# Fitting a minibinder to inhibitor of apoptosis protein 2

A long helix on inhibitor of apoptosis protein 2, from the insect group Ditrysia, presents a strip of leucine, isoleucine and methionine bordered by polar and charged residues. Beside it lies a hydrophobic patch near the start of the chain. An 82-residue minibinder covers this surface with its second and third helices.

Every structure here is a model, and every change in binding is a computed estimate that no experiment has checked.

Target sequence: MENESSLLFLVEERIKTFKNGPFNDKNKCNVRNMAEAGFYSVATGVEDADAAKCFLCGKELDGWESTDDPWIEHKSHAAQCAFVQLGKKEDDLLLSENLSVIKQYMINETKQMGEMAKEKMDKKAKSIQRKCLARK

Starting binder: SMSPEEARRGSREVDRLYAAEDALMRKAEAGGDIELEIQAVRIERIDALLELIEEAGPDSPYVKRLGARFKRSIKRTLRSPQ

The two are predicted to dock like this:
């Protein structure tokens, strides 16, 4: 519900997603550094407490170590991410860079909405097809 | 650099897109299912802003005002239907 706010292109909104995770402010791998590197929490419980996903490229990573640098890990695992290629904190982005990031985020959301709708339609079509074949 | 007339023409296009989005937002508040259309208008508006920044330069007072207006309009996505 709240995860559908569509404001994850804001670092402060990504920070809010990290609630009861294992990230300590004293470590290099902390909530602010994770969020600045584009990550938000996708944890659902204790088993995936450190699961994080990039708001722009969608890369999911877990198994974070206290000495990990979130920017380095992001670049290592997803070098083609447009946010990684800028490599700047949100506050250091030019207006044009920030707008380009927001644009890509909205394009990605639009594609995701379309894919979810198509998947629902495909599931209905397969159900109808199975019912038709079963009548034979 | 951008001429004053080119800036006004670009400004009118951005204003048109804001008005289109506002109309869609009011339609959505009335119970319409137009979320994808709203997103399409927002993307088109970002493109218009990027073109203005490229032609006018990032320091143009006009571009700065439009950027601030854009940031305020994006925050409206936090409003829940009542």
């Amino acid at each position: 519900m709240e995860n559908e706010s569509s404001l994850l292109f804001l670092v402060e909104e990504r920070i809010k997603t990290f609630k009861n995770g294992p990230f300590n402010d004293k470590n290099k791998c902390n909530v602010r550094n994770m969020a600045e590197a584009g990550f938000y929490s996708v944890a659902t419980g204790v088993e995936d407490a450190d699961a994080a996903k990039c708001f722009l490229c969608g890369k999911e990573l877990d198994g974070w170590e206290s000495t990990d640098d979130p920017w380095i890990e992001h670049k290592s695992h997803a070098a083609q991410c447009a946010f990684v290629q800028l490599g700047k904190k949100e506050d250091d982005l030019l207006l044009s860079e920030n707008l380009s990031v927001i644009k890509q985020y909205m394009i990605n959301e639009t594609k995701q909405m379309g894919e979810m709708a198509k998947e629902k339609m495909d599931k209905k079509a397969k159900s109808i097809q199975r019912k038709c074949l079963a009548r034979k | 650099s951008m001429s004053p007339e080119e800036a006004r023409r670009g400004s009118r296009e951005v204003d048109r897109l804001y008005a289109a989005e506002d109309a869609l937002m009011r339609k959505a508040e009335a119970g319409g299912d137009i979320e994808l259309e709203i997103q399409a208008v927002r993307i088109e508006r970002i493109d218009a802003l990027l073109e203005l920044i490229e032609e006018a330069g990032p320091d143009s007072p006009y571009v700065k005002r439009l950027g601030a207006r854009f940031k305020r309009s994006i925050k409206r996505t936090l409003r829940s239907p009542q």

All substitutions are in the binder. Each mutant is built from and compared with the incumbent, the best design so far.

## 1. What do Ile43→Tyr and Asp47→Glu do?

In helix 2, Ile43 rests against target Lys103, Met106 and Ile107, while Asp47 forms a salt bridge with that lysine. Predicted affinity decreases, and the starting design stays. The mutant cannot be placed reliably on the target, so its contacts are unknown. Glutamate keeps the charge, which makes the bulky tyrosine a plausible but unproven cause.

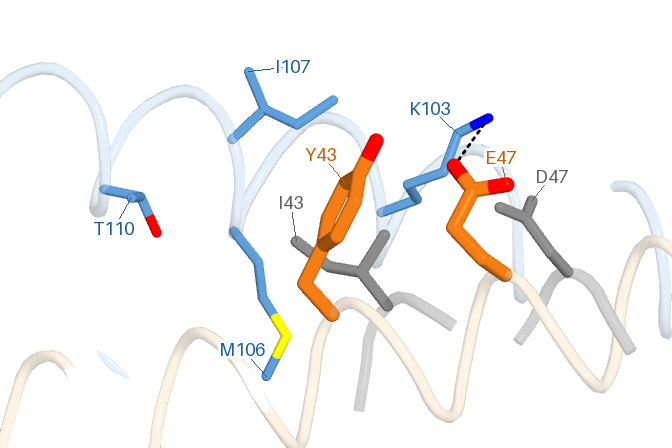
Ile43→Tyr and Asp47→Glu, with old side chains in gray, new ones in orange, and target Lys103, Met106 and Ile107 in blue. Here and below, any dashes link polar atoms that lie close in one sampled model; only those that persist from model to model count as bonds in the text.

## 2. How do Gln39→Asn, Phe70→His and Arg79→Asn fare?

Gln39 hydrogen-bonds to target Glu109 and touches Met113. Phe70, in helix 3, meets target Leu99 and Ile102, while Arg79 has no lasting contact. Predicted binding is much stronger, and this mutant becomes the incumbent.

Asn39 hydrogen-bonds to both Glu109 and Thr110, suggesting that the shorter amide suits this polar spot. His70 touches target Leu95 and Leu99, and binder Leu49, Thr77 and Leu78 pick up target Leu99, Leu7 and Leu10, respectively. No substitution can be credited alone.

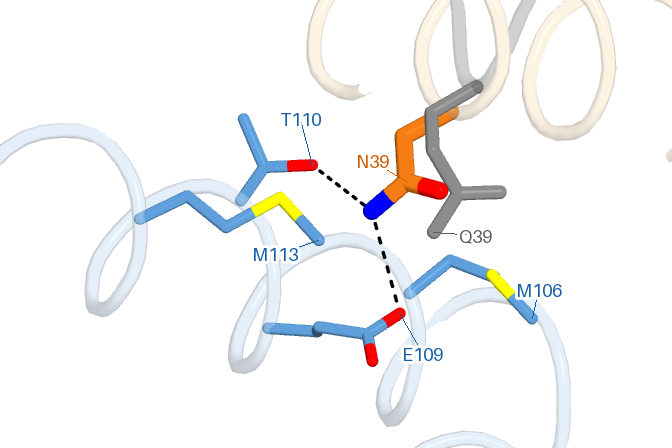
Gln39→Asn beside target Met106, Glu109, Thr110 and Met113.

## 3. What happens with Leu36→Arg and Asn39→His?

Leu36 lies against target Thr110 and Met113, one turn from the hydrogen bonds of Asn39. The mutant is a poorer predicted binder and is dropped. Arg36 only grazes the target, and His39 touches target Met106, Glu109 and Met113 without hydrogen bonding. Either the looser packing or the lost bonds could be responsible.

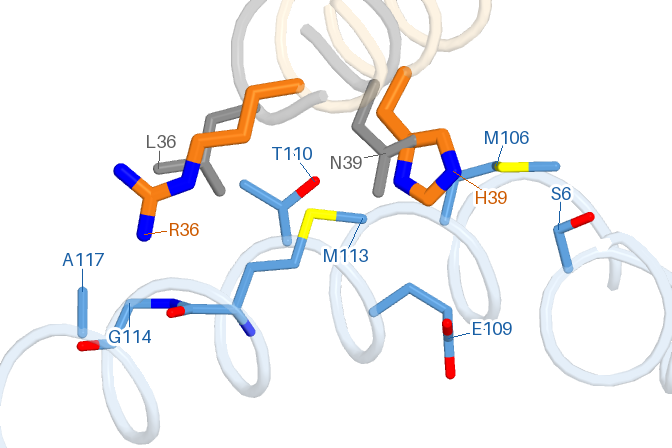
Leu36→Arg and Asn39→His near target Met106, Glu109, Thr110 and Met113.

## 4. Where do Ala7→Glu and Glu35→Lys lead?

Binder Ala7, in helix 1, has no regular partner on the target, and Glu35, in helix 2, touches target Met113. Predicted affinity rises, so both substitutions are kept.

Glu7 stays out of the interface, Lys35 still meets Met113, and His70 loses target Leu95. These contacts do not explain the gain, though a positive charge may sit more comfortably than a negative one near target Glu109.

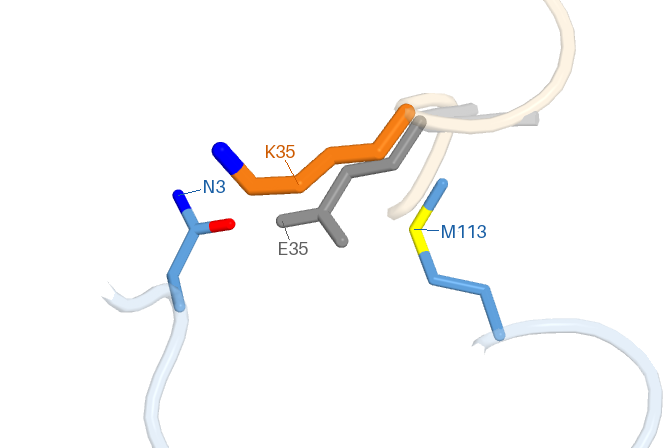
Glu35→Lys with target Asn3 and Met113.

## 5. What comes of Glu29→Ala and Arg45→Val?

Neither Glu29 in helix 1 nor Arg45 in helix 2 consistently touches the target. The pair is computed to be favorable and joins the incumbent.

The new residues make no lasting contact either. Ile43 loses target Ile107, and Asp47 no longer nestles against target Lys103, although their salt bridge remains. Nothing in the contacts accounts for the improvement.

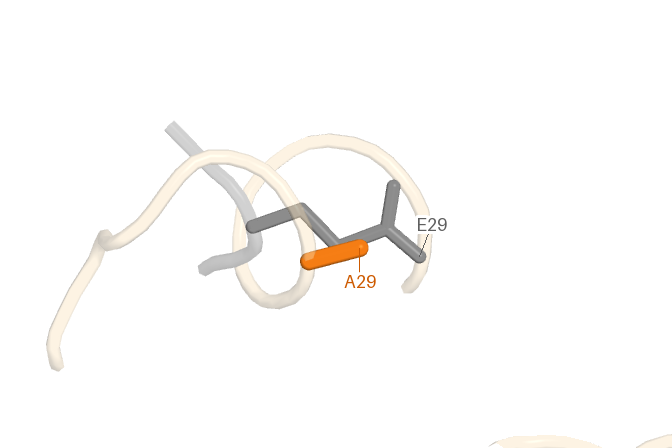
Glu29→Ala, with no target residue near enough to be drawn.

## 6. How do Ile53→Phe, Leu66→Phe and Ile74→Val compare?

Ile53 sits on target Leu95 and Ser96, Leu66 brushes Leu95, and Ile74 covers target Phe9 and Leu10. Predicted affinity falls sharply, and the incumbent stands.

Phe53 meets target Leu95 and Leu99, Phe66 has no stable contact, and Val74 keeps only Phe9. Thr77 also loses target Leu7, while Leu78 loses target Leu10 and Glu13. Helix 3 appears to loosen from its patch, perhaps through the smaller valine or the added rings.

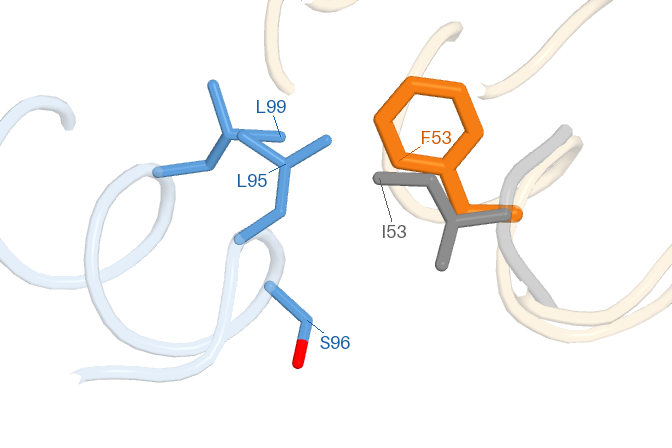
Ile53→Phe beside target Leu95, Ser96 and Leu99.

## 7. What is the effect of Asn39→Trp and Gln82→Tyr?

Asn39 bonds to target Glu109 and Thr110, while Gln82, at the binder's tail, skims target Ser6. Predicted binding is weaker, so neither substitution is kept.

Trp39 spreads across target Ser6, Tyr105, Met106, Glu109 and Met113, and Tyr82 finds no steady partner. Ile43 and Asp47 regain their earlier packing, but Ile53 loses target Ser96. The wider contact probably fails to repay the missing hydrogen bonds.

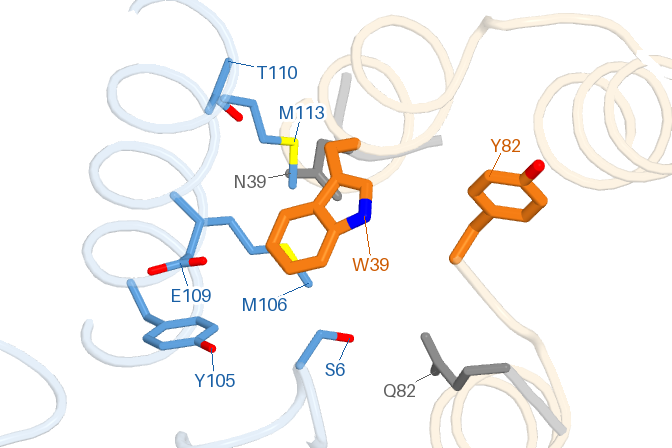
Asn39→Trp and Gln82→Tyr with target Ser6, Tyr105, Met106, Glu109 and Met113.

## 8. What follows from Asn39→Met and Asp47→Trp?

Both original residues make polar links, Asn39 to target Glu109 and Thr110, and Asp47 to target Lys103. The pair is computed to be strongly unfavorable and is discarded.

Met39 lies against target Met106, Glu109 and Met113. Trp47 and Leu50 now touch Lys103, while Ile43 loses it. The likely cost is that hydrophobic side chains replace both the hydrogen bonds and the salt bridge.

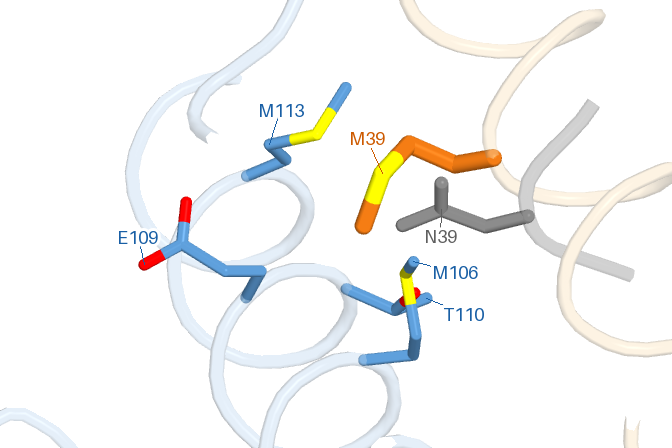
Asn39→Met among target Met106, Glu109, Thr110 and Met113.

## 9. How does the binder respond to Ile43→Phe and Ile53→Trp?

Ile43 contacts target Lys103 and Met106, and Ile53 contacts target Leu95 and Ser96. This is a far poorer predicted binder, leaving the incumbent in place. No dependable bound arrangement emerges, possibly because the large rings keep the helices from lying close together.

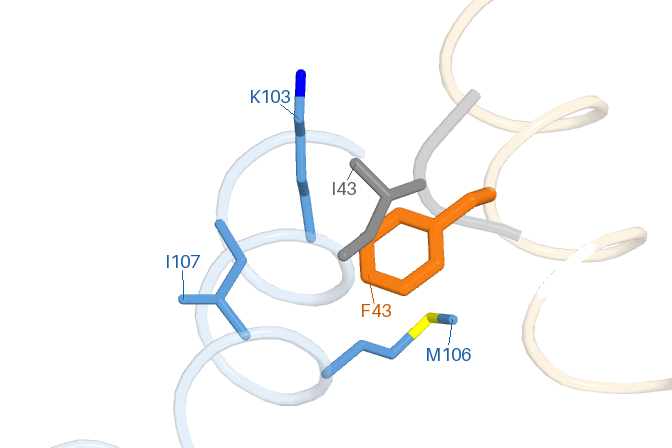
Ile43→Phe with target Lys103, Met106 and Ile107.

## 10. What do Ile46→Gln and Asp47→Trp bring?

At the middle of the interface, Ile46 nestles among target Leu99, Ile102 and Lys103, next to the salt bridge of Asp47. Predicted affinity decreases greatly, and the mutant is set aside. Its position on the target is uncertain, but a polar amide in a hydrophobic site and the loss of the negative charge could both contribute.

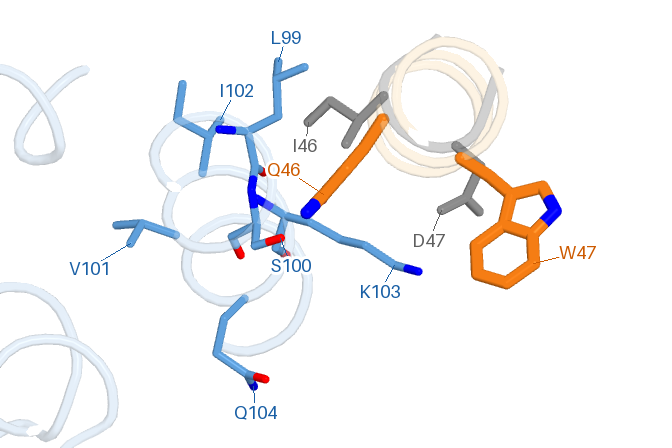
Ile46→Gln and Asp47→Trp, overlaid on the incumbent's pose, near target Leu99, Ile102 and Lys103.

## 11. What about Ile46→Ala, Asp47→Glu and Leu50→His?

Ile46 and Asp47 hold the same central site, and Leu50 leans on target Ser96 and Leu99. Predicted binding is much weaker, so the incumbent remains.

Ala46 reaches only target Lys103, and His50 makes just glancing contact, although Ile43 recovers target Ile107. Glu47 preserves the salt bridge, which points to lost hydrophobic packing as the likelier cause.

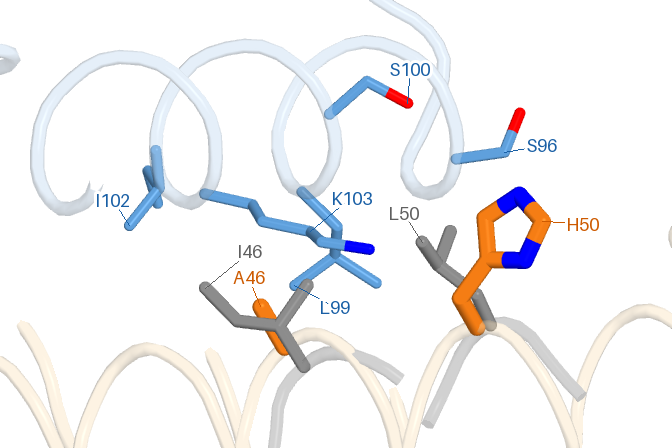
Ile46→Ala and Leu50→His facing target Ser96, Leu99, Ile102 and Lys103.

## 12. How do Asn39→Ser and Ile53→Trp turn out?

Toward opposite ends of helix 2, Asn39 engages target Glu109 and Thr110, and Ile53 meets target Leu95 and Ser96. Predicted affinity falls steeply, and both substitutions are dropped. The modeled complex is too uncertain to show contacts. Serine may be too short to stand in for asparagine, and tryptophan may fit poorly where isoleucine sits.

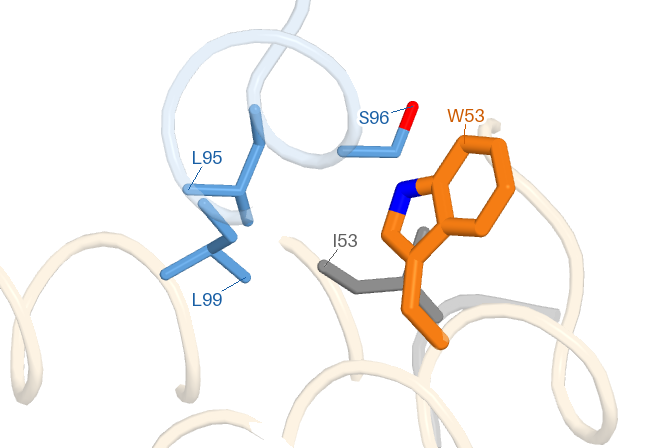
Ile53→Trp near target Leu95, Ser96 and Leu99.

## 13. What results from Ser1→Met, Glu21→Gln and Lys35→Pro?

Binder Ser1 and Glu21 have no persistent target contact. Lys35 touches target Met113 and, in the current incumbent, forms a salt bridge with target Glu109. Predicted affinity is about the same, and the incumbent is retained. Pro35 keeps the Met113 contact without the salt bridge, suggesting that this bridge is dispensable.

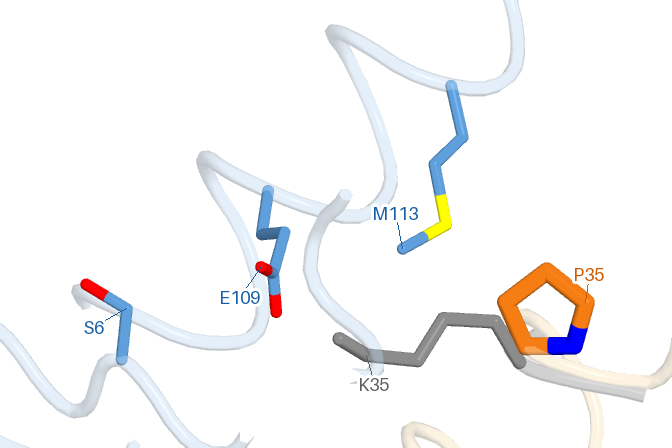
Lys35→Pro with target Ser6, Glu109 and Met113.

## 14. Where do Leu36→Asp, Ile46→Leu and Ser60→Asn leave the design?

Leu36 touches target Thr110 and Met113, Ile46 fills the central site, and Ser60 lies in a loop without a regular target partner. Predicted binding is essentially unchanged, so nothing is carried forward.

Leu46 keeps target Leu99, Ile102 and Lys103, as might be expected from its similar size and chemistry. Asp36 hardly reaches Met113, while Ile43 and Asp47 regain packing against target Ile107 and Lys103. The contacts of Leu36 may matter little, or those gains may offset their loss.

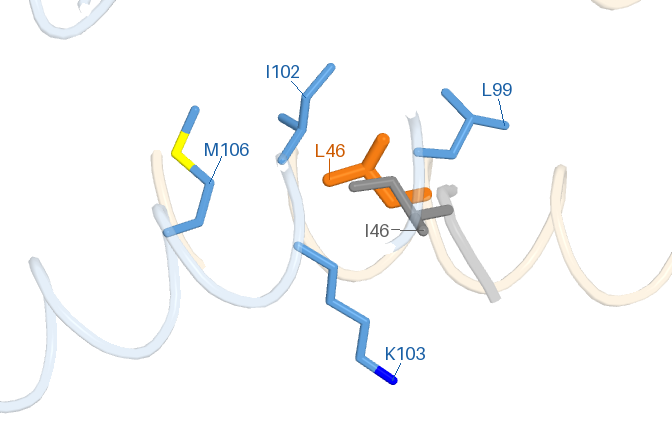
Ile46→Leu among target Leu99, Ile102, Lys103 and Met106.

## 15. How do Leu36→Ile and His70→Tyr perform?

Leu36 again starts against target Thr110 and Met113, with His70 on target Leu99. Predicted affinity holds roughly level, and the incumbent stays. Ile36 keeps only Met113, while Tyr70 adds target Ile102. Both positions may be tolerant, or small effects may cancel.

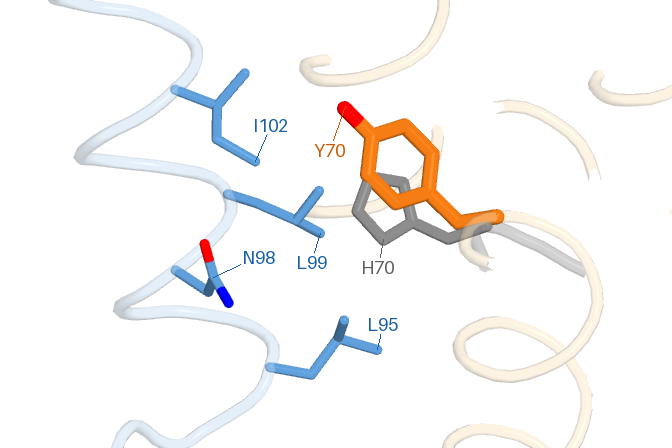
His70→Tyr beside target Leu95, Asn98, Leu99 and Ile102.

## 16. What happens with Ile53→Val and Leu78→Lys?

Ile53 covers target Leu95 and Ser96, and Leu78, in helix 3, lies across target Leu7, Leu10 and Glu13. The pair is computed to be unfavorable and is not adopted. Val53 retains only Leu95, and Lys78 only Leu7, forming no salt bridge with Glu13. Thinner packing at either site probably explains the decline.

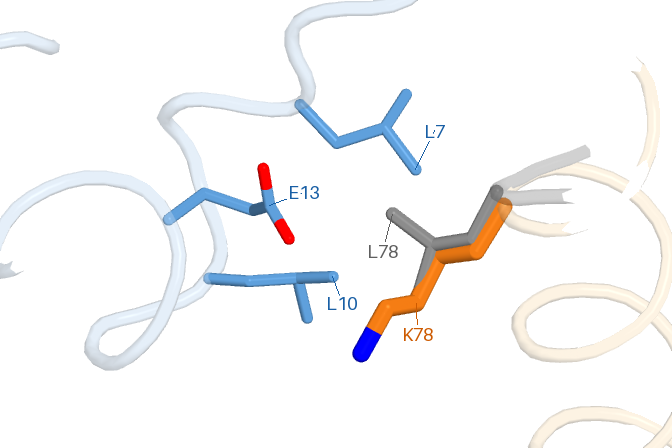
Leu78→Lys with target Leu7, Leu10 and Glu13.

## The resulting design

The best design is mutant 5, a far better predicted binder than the start. It carries Ala7→Glu, Glu29→Ala, Glu35→Lys, Gln39→Asn, Arg45→Val, Phe70→His and Arg79→Asn.

Final binder: SMSPEEERRGSREVDRLYAAEDALMRKAAAGGDIKLEINAVRIEVIDALLELIEEAGPDSPYVKRLGARHKRSIKRTLNSPQ

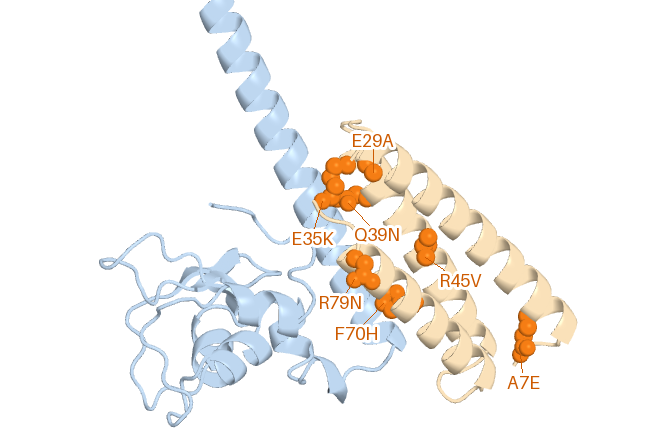
The whole final complex, with the target in pale blue, the binder in pale orange and side chains that differ from the start as orange spheres.

## What this target wants from a binder

The predictions favor a ridge of medium-sized aliphatic side chains on helix 2. Binder Ile43, Ile46, Leu49, Leu50 and Ile53 follow the target helix from Leu95 to Met106, and leucine also appears acceptable at 46. On helix 3, Ile74, Thr77 and Leu78 cover the patch around target Leu7, Phe9 and Leu10.

They also favor matched polar partners: asparagine at 39 for target Glu109 and Thr110, and an acidic residue at 47 for target Lys103. Every mutant that replaces Asn39 is a poorer predicted binder, whereas binder positions 35, 36 and 70 look more forgiving.

Because the substitutions come in groups, these preferences are inferences. With that caveat, the predictions argue against aromatic bulk at 43, 47 and 53, smaller side chains at 46, 53 and 74, and polar or charged residues at 46, 50 and 78.